# Reading a Nanobody Interface: Worked Problems on an Acaryochloris Domain

The target is a conserved domain protein from Acaryochloris, possibly one domain of a longer chain. The binder is a nanobody of 112 residues, numbered sequentially along the chain.

Target sequence: MAENGVQDRVKLVFSDILDIDLQTISDDLGPDNCDSWDSMNNLRLITALEEEFSISFSMEEISSMVDISRVFELIESKS
Starting binder sequence: EVQLVESGGGLVQAGGSLRLSCVASGISIDSKRMAWYRQPPGNERDWVATIARRGTAYADSVKGRFTVSRDNAKNTLYLQMNSLEPEDTATYYCWDSKNRIWGQGTLVTVSS

Here is the predicted structure of the unmutated complex.
Amino acid sequence: MAENGVQDRVKLVFSDILDIDLQTISDDLGPDNCDSWDSMNNLRLITALEEEFSISFSMEEISSMVDISRVFELIESKS
Amino acid sequence: EVQLVESGGGLVQAGGSLRLSCVASGISIDSKRMAWYRQPPGNERDWVATIARRGTAYADSVKGRFTVSRDNAKNTLYLQMNSLEPEDTATYYCWDSKNRIWGQGTLVTVSS
Repeated sequence: MAENGVQDRVKLVFSDILDIDLQTISDDLGPDNCDSWDSMNNLRLITALEEEFSISFSMEEISSMVDISRVFELIESKS
Repeated sequence: EVQLVESGGGLVQAGGSLRLSCVASGISIDSKRMAWYRQPPGNERDWVATIARRGTAYADSVKGRFTVSRDNAKNTLYLQMNSLEPEDTATYYCWDSKNRIWGQGTLVTVSS
């Protein structure tokens, strides 16, 4: 069962870290279509997501984050 | 030391309104991602609302009825609660995830 507000909370973290407008975040947002989603901000995103949801990502999970929809799936599975 | 202190809770009839306050000390809330949670009697804490640098998000159960905001000059986070229902009865907490700090909570009781 999906955790309450997961997608909205993730989008807030992305907007905050990547310095982009919340309305521009589509479900296919990824490093290939978002210039500010670079390697440095990827680390910041991971840290902020771990803080927001009180979770830890494995190295395998981190390497699988090819778009924001995958992030939704990972967080929902870990709740 | 970092502290969050909630206030504004009380007894209100269904359909009524309350505004909760969370005064922060030891940190600035400016541009921080801050949240409200609530704990109904005998239940776990549930997420209610988050305010971030560029936006807000709300649990589905409170969308359209609750508004989170902040006043940076007073270092205070607010939760405006309208159209209250008995299921909104809970102890309400503000939360700072970066410092992992909760307030002590303020009780809201909504009578039918």

Every structure here is modelled and every verdict on binding is computed, not measured.

The starting design sits against two acidic stretches of the target, D8 to D19 and E51 to E52. In CDR1, binder R33 forms salt bridges with target D16, E51 and E52 and rests on V13. In CDR2, T50, A52 and A57 lie against target L12, while R53 pairs with D16 and D19, and R54 with D19 and D21. From the framework, W47 covers target N4, G5 and R9, Y37 hydrogen-bonds to R9, and K63 pairs with D8. This design is the first incumbent; each round mutates the current one.

1. Problem: Binder R54 sits in CDR2. What happens if the incumbent takes R54Y? Solution: The mutation is predicted to be strongly damaging, so the incumbent stays. R54 lies against target D19 and forms salt bridges with D19 and D21; with Y54 the model settles on no reliable pose. Tyrosine has no charge with which to replace those pairings, which may be part of the cost.

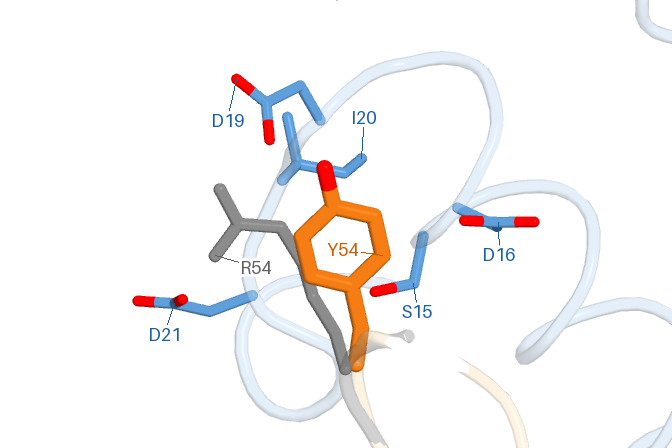
R54Y laid onto the earlier design's pose, near target S15, D16, D19, I20 and D21, with the old side chain gray, the new one orange and the target blue. The close-ups each come from a single predicted structure, whose polar contacts are dashed; the description keeps to bonds found in a majority of the models.

2. Problem: How does the incumbent respond to T50M/A52N/G55M, three CDR2 mutations made together? Solution: The trio makes a far poorer predicted binder and is dropped. T50 and A52 both rest on target L12, and G55 only grazes it; none of the replacements has a dependable modelled position. All three new side chains are larger, so crowding is plausible, though the round cannot say which one matters.

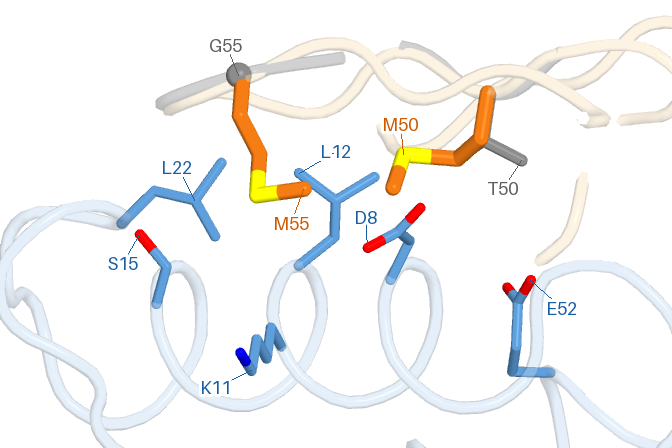
T50M and G55M laid onto the earlier design's pose, near target D8, K11, L12, S15, L22 and E52.

3. Problem: T50 is now mutated alone, to asparagine. Is T50N an improvement on the incumbent? Solution: Yes, T50N is predicted to be advantageous and becomes the incumbent. T50 lies on target L12, whereas N50 hydrogen-bonds to target E52. Elsewhere, R54 gains a hydrogen bond to the backbone of D19, while R33 loses its contact with V13 and its salt bridge with E52. The polar match between N50 and E52 probably outweighs those losses.

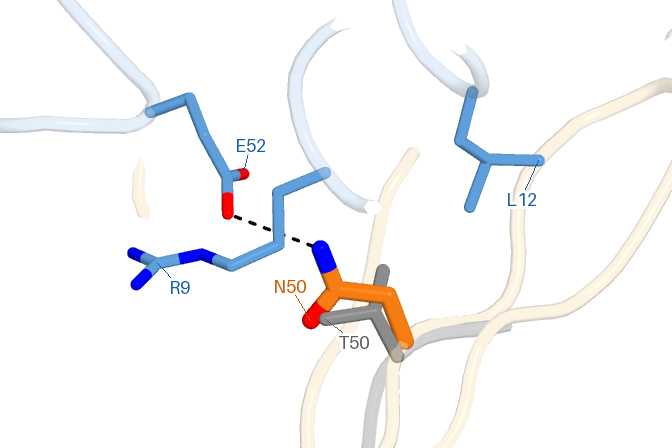
T50N, near target R9, L12 and E52.

4. Problem: What do I51V/R53S/T56N/Y58W, spread along CDR2, do to the new incumbent? Solution: Together they are expected to reduce affinity greatly, and none is kept. R53 is the main contact at stake: it forms salt bridges with target D16 and D19 and hydrogen-bonds to the D16 backbone. I51, T56 and Y58 have only marginal contacts, and the model finds no trustworthy pose for the new set. Serine's lack of charge at 53 is a likely contributor, but the four are not separated.

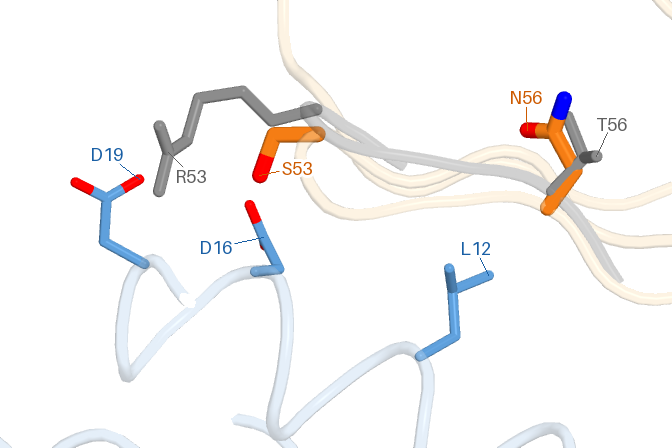
R53S and T56N laid onto the earlier design's pose, near target L12, D16 and D19.

5. Problem: Consider R54D/G55V/A57R in CDR2 with K98R in CDR3. Does the incumbent gain? Solution: No; this is a much poorer predicted binder, and the incumbent remains. R54 pairs with target D19 and D21 and also touches I20, A57 lies on D8, K98 rests on E51, and G55 makes only slight contact with L12. No new side chain is placed with confidence. An aspartate at 54 would face acidic D19 and D21, so like-charge repulsion is a reasonable suspect among the four changes.

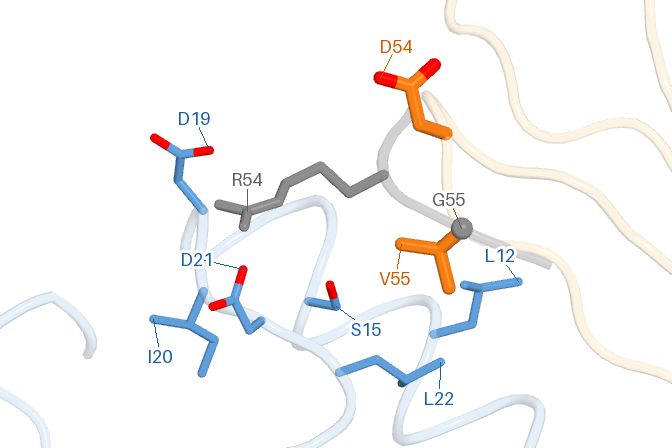
R54D and G55V laid onto the earlier design's pose, near target L12, S15, D19, I20, D21 and L22.

6. Problem: N50D/R54K/A59N includes a swap that keeps the positive charge at 54. How does this CDR2 set fare? Solution: It is predicted to be severely damaging and is not carried forward. N50 hydrogen-bonds to target E52, R54 holds D19 and D21, and A59 has no lasting target contact; the mutated versions lack a convincing pose. D50 would bring a negative charge towards E52, a likely source of repulsion, although the effect of R54K remains hidden within the set.

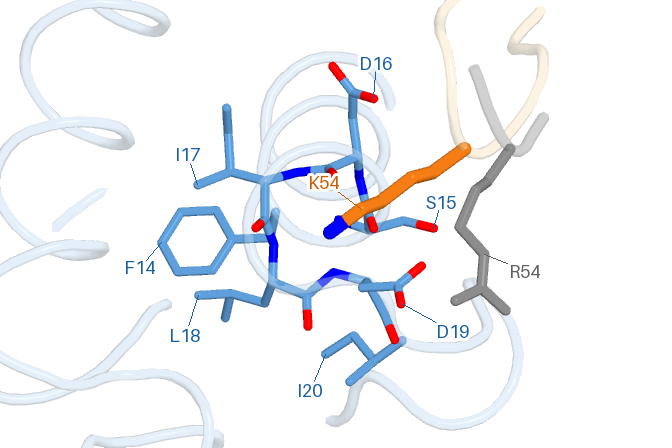
R54K laid onto the earlier design's pose, near target F14, S15, D16, I17, L18, D19 and I20.

7. Problem: Would larger side chains help in CDR2, as in G55R/T56I/A57M? Solution: The combination is expected to reduce affinity by a wide margin, leaving the incumbent in place. G55 and T56 brush target L12, T56 also skims L22, and A57 lies on D8. The model cannot position the replacements reliably. Added bulk where small residues fit closely is a plausible cause, with no way to single out one mutation.

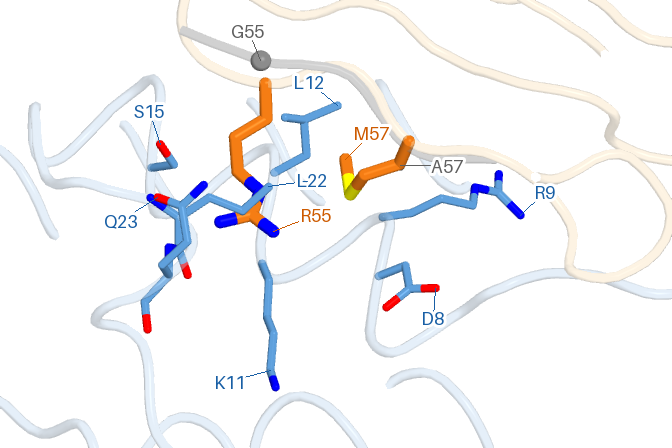
G55R and A57M laid onto the earlier design's pose, near target D8, R9, K11, L12, S15, L22 and Q23.

8. Problem: N50T/R54N/T56V in CDR2 is joined by S97M in CDR3. What becomes of the incumbent? Solution: It is replaced, because the foursome is a better predicted binder. T50 keeps a hydrogen bond to target E52 and also lies on L12 and E52. N54 gives up R54's contacts with D19, I20 and D21 but hydrogen-bonds to S15, both side chain and backbone. M97 touches E52 as well as E51, A57 adds contact with R9, and V56 still only grazes L12. The new polar contacts at S15 may compensate for the lost charge pairs, but the gain belongs to the set.

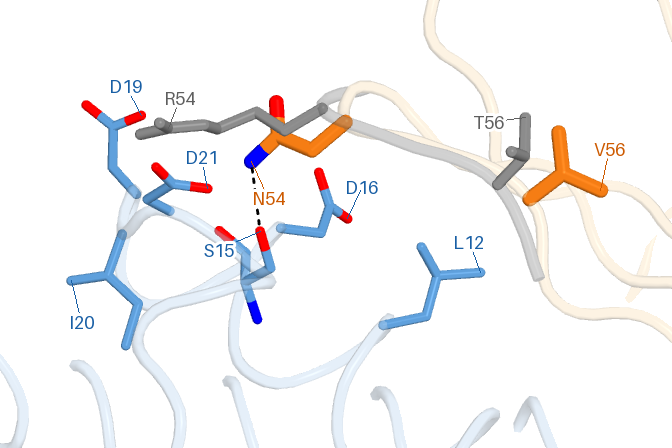
R54N and T56V, near target L12, S15, D16, D19, I20 and D21.

9. Problem: R33Y in CDR1 is combined with T50E/A52N/G55F in CDR2. Is this tolerated? Solution: It is not; the set is predicted to be highly damaging and is discarded. R33 forms salt bridges with target D16 and E51 and rests on A48, T50 hydrogen-bonds to E52, A52 lies on L12 and D16, and G55 barely meets L12. None of the substitutes has a secure pose. E50 facing E52 suggests charge repulsion, but blame cannot be divided among the four.

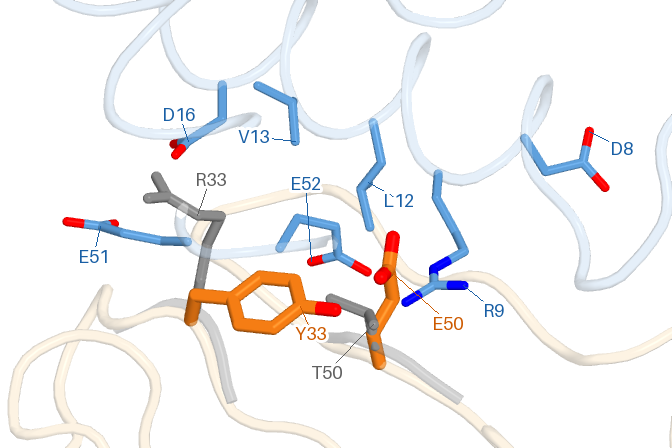
R33Y and T50E laid onto the earlier design's pose, near target D8, R9, L12, V13, D16, E51 and E52.

10. Problem: What follows from R33N/N54R/M97N, which restores arginine at 54? Solution: A far poorer predicted binder follows, and the incumbent holds. R33 pairs with target D16 and E51, N54 hydrogen-bonds to S15, and M97 lies on E51 and E52; the modelled pose of the new trio is unreliable. Asparagine at 33 cannot form a salt bridge, which probably hurts, though the other two changes may hurt as well.

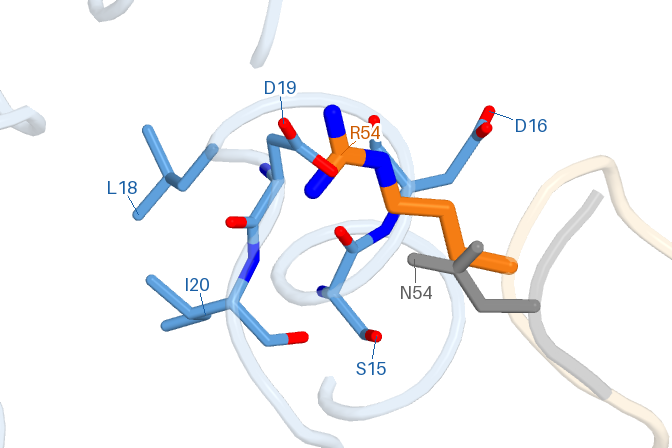
N54R laid onto the earlier design's pose, near target S15, D16, L18, D19 and I20.

11. Problem: D30S/K32R in CDR1 and R100K in CDR3 alter residues with no steady target contact. Do they matter? Solution: They are predicted to be advantageous together, and all three enter the incumbent. Neither the old nor the new side chains hold a lasting contact with the target, so the contacts do not explain the gain.

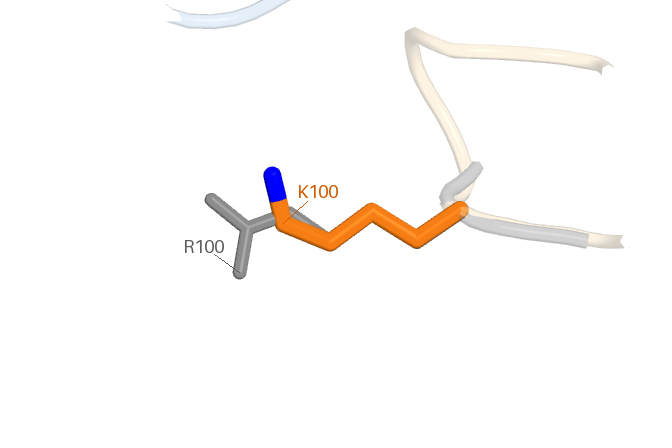
R100K, with no target residue close enough to be drawn.

12. Problem: N54L/V56Y/A59L makes CDR2 greasier and bulkier. Better or worse? Solution: Worse: the trio is a plainly poorer predicted binder and is set aside. N54's hydrogen bonds to target S15 disappear, and L54 finds no steady contact. Y56 lightly touches L12 and L22, while L59 gains only faint contact with E3 and N4. Leucine's side chain cannot hydrogen-bond, so the loss at S15 is a likely factor, though not an isolated one.

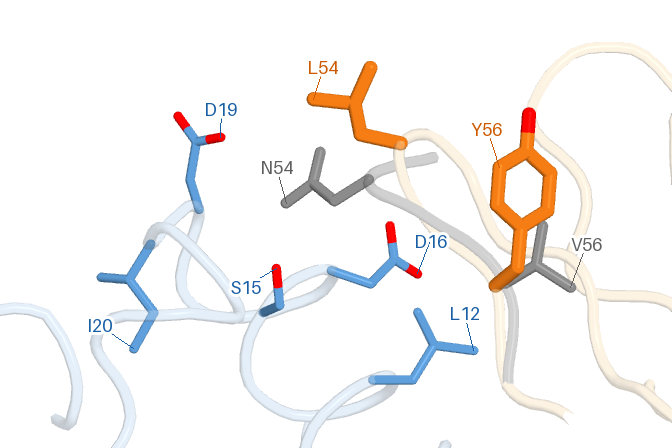
N54L and V56Y, near target L12, S15, D16, D19 and I20.

13. Problem: V56 sits at the edge of the CDR2 contact. Can it become arginine, as V56R alone? Solution: The single mutation is predicted to be very damaging, so V56 stays. Both valine and arginine only skim target L12, and the one recorded loss is T50's contact with E52. That seems too little to explain so large a drop; a charged side chain beside greasy L12 may be a poor match.

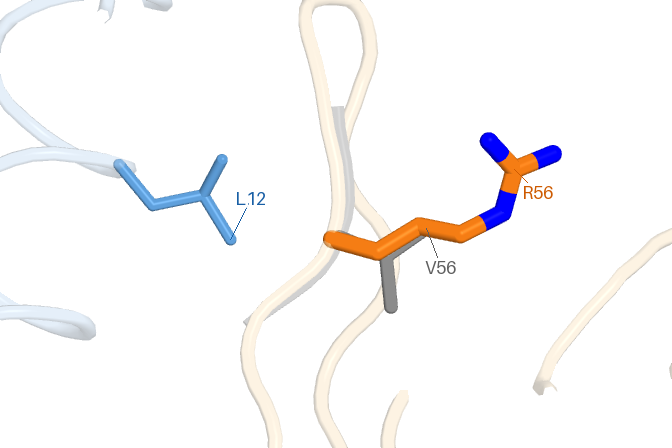
V56R, near target L12.

14. Problem: R33Y now stands alone. Can an aromatic ring replace the CDR1 arginine? Solution: Alone, it is still expected to reduce affinity greatly, and R33 is retained. Y33 touches target L12, V13, D16 and E52 and hydrogen-bonds to E52, but the salt bridges with D16 and E51 are gone. T50 also loses its contacts with E52, and A52 its contact with L12. Losing the positive charge among these acids probably costs more than the new contacts return.

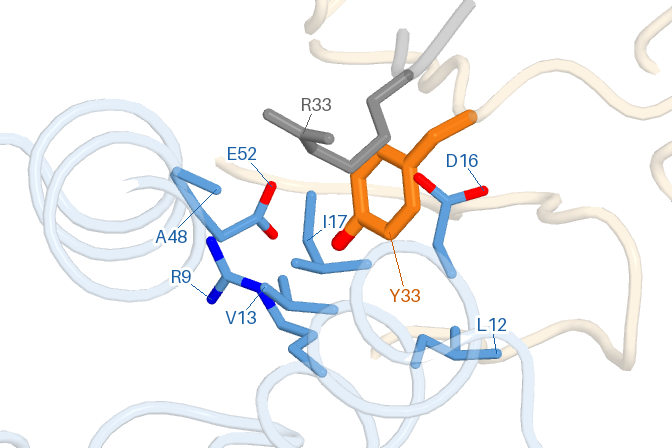
R33Y, near target R9, L12, V13, D16, I17, A48 and E52.

15. Problem: What is the effect of A52I/A57E in CDR2 with M97L/K98L in CDR3? Solution: The set is predicted to be heavily damaging and goes no further. A52 lies on target L12 and D16, A57 on D8 and R9, and M97 on E51 and E52, while K98 only brushes E51. The model gives no firm placement for the replacements. Greater bulk at 52 and 57 may disturb a close fit, but the CDR3 changes cannot be cleared.

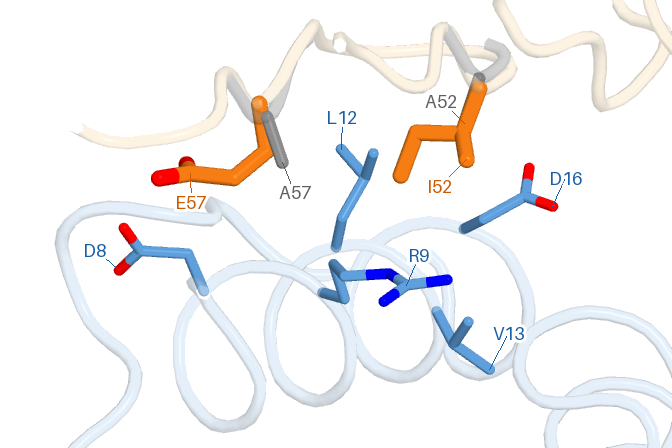
A57E and A52I laid onto the earlier design's pose, near target D8, R9, L12, V13 and D16.

16. Problem: Does T50S/R53P/V56L/A59Y, all in CDR2, improve on the incumbent? Solution: It does not; this is a much poorer predicted binder. T50 touches target L12 and hydrogen-bonds to E52, and R53 forms salt bridges with D16 and D19. V56 makes slight contact with L12, and A59 none that lasts. The mutated loop has no credible pose. Proline cannot supply R53's charge, a probable but unisolated cause.

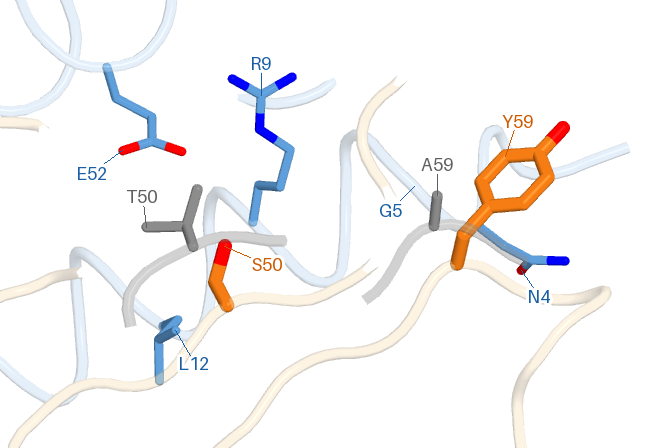
T50S and A59Y, near target N4, G5, R9, L12 and E52.

The overall best is therefore the incumbent from round 11, predicted to be a far better binder than the starting design. It differs from the start by D30S/K32R/R54N/T56V/S97M/R100K, with threonine back at 50.

Final binder sequence: EVQLVESGGGLVQAGGSLRLSCVASGISISSRRMAWYRQPPGNERDWVATIARNGVAYADSVKGRFTVSRDNAKNTLYLQMNSLEPEDTATYYCWDMKNKIWGQGTLVTVSS

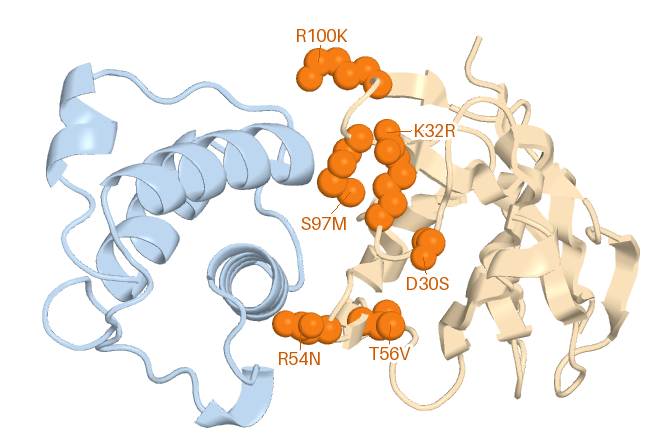
The whole final complex, with the target pale blue, the binder pale orange and the side chains that differ from the start as orange spheres.

What does this target want from a binder? The predictions favor positive charge facing its acids. R33 is the clearest case, since R33Y fails alone; R53 probably matters too, though its replacements came only in sets, and K63 pairs with D8 but was never tested. Position 50 favors a small polar residue that reaches E52: asparagine gains alone, threonine serves in the final design, and acidic or bulkier choices appear only in losing sets. At 54, asparagine suits S15 in the final design, while arginine's value depends on its surroundings. A52, G55 and A57 are best left small, a cautious lesson because every replacement was tested in company. V56 should not become arginine, and M97 offers useful contact with E51 and E52. W47, never mutated, covers N4, G5 and R9 and is sensibly kept. Above all, avoid placing negative charge opposite this acidic surface or trading a salt bridge for mere contact.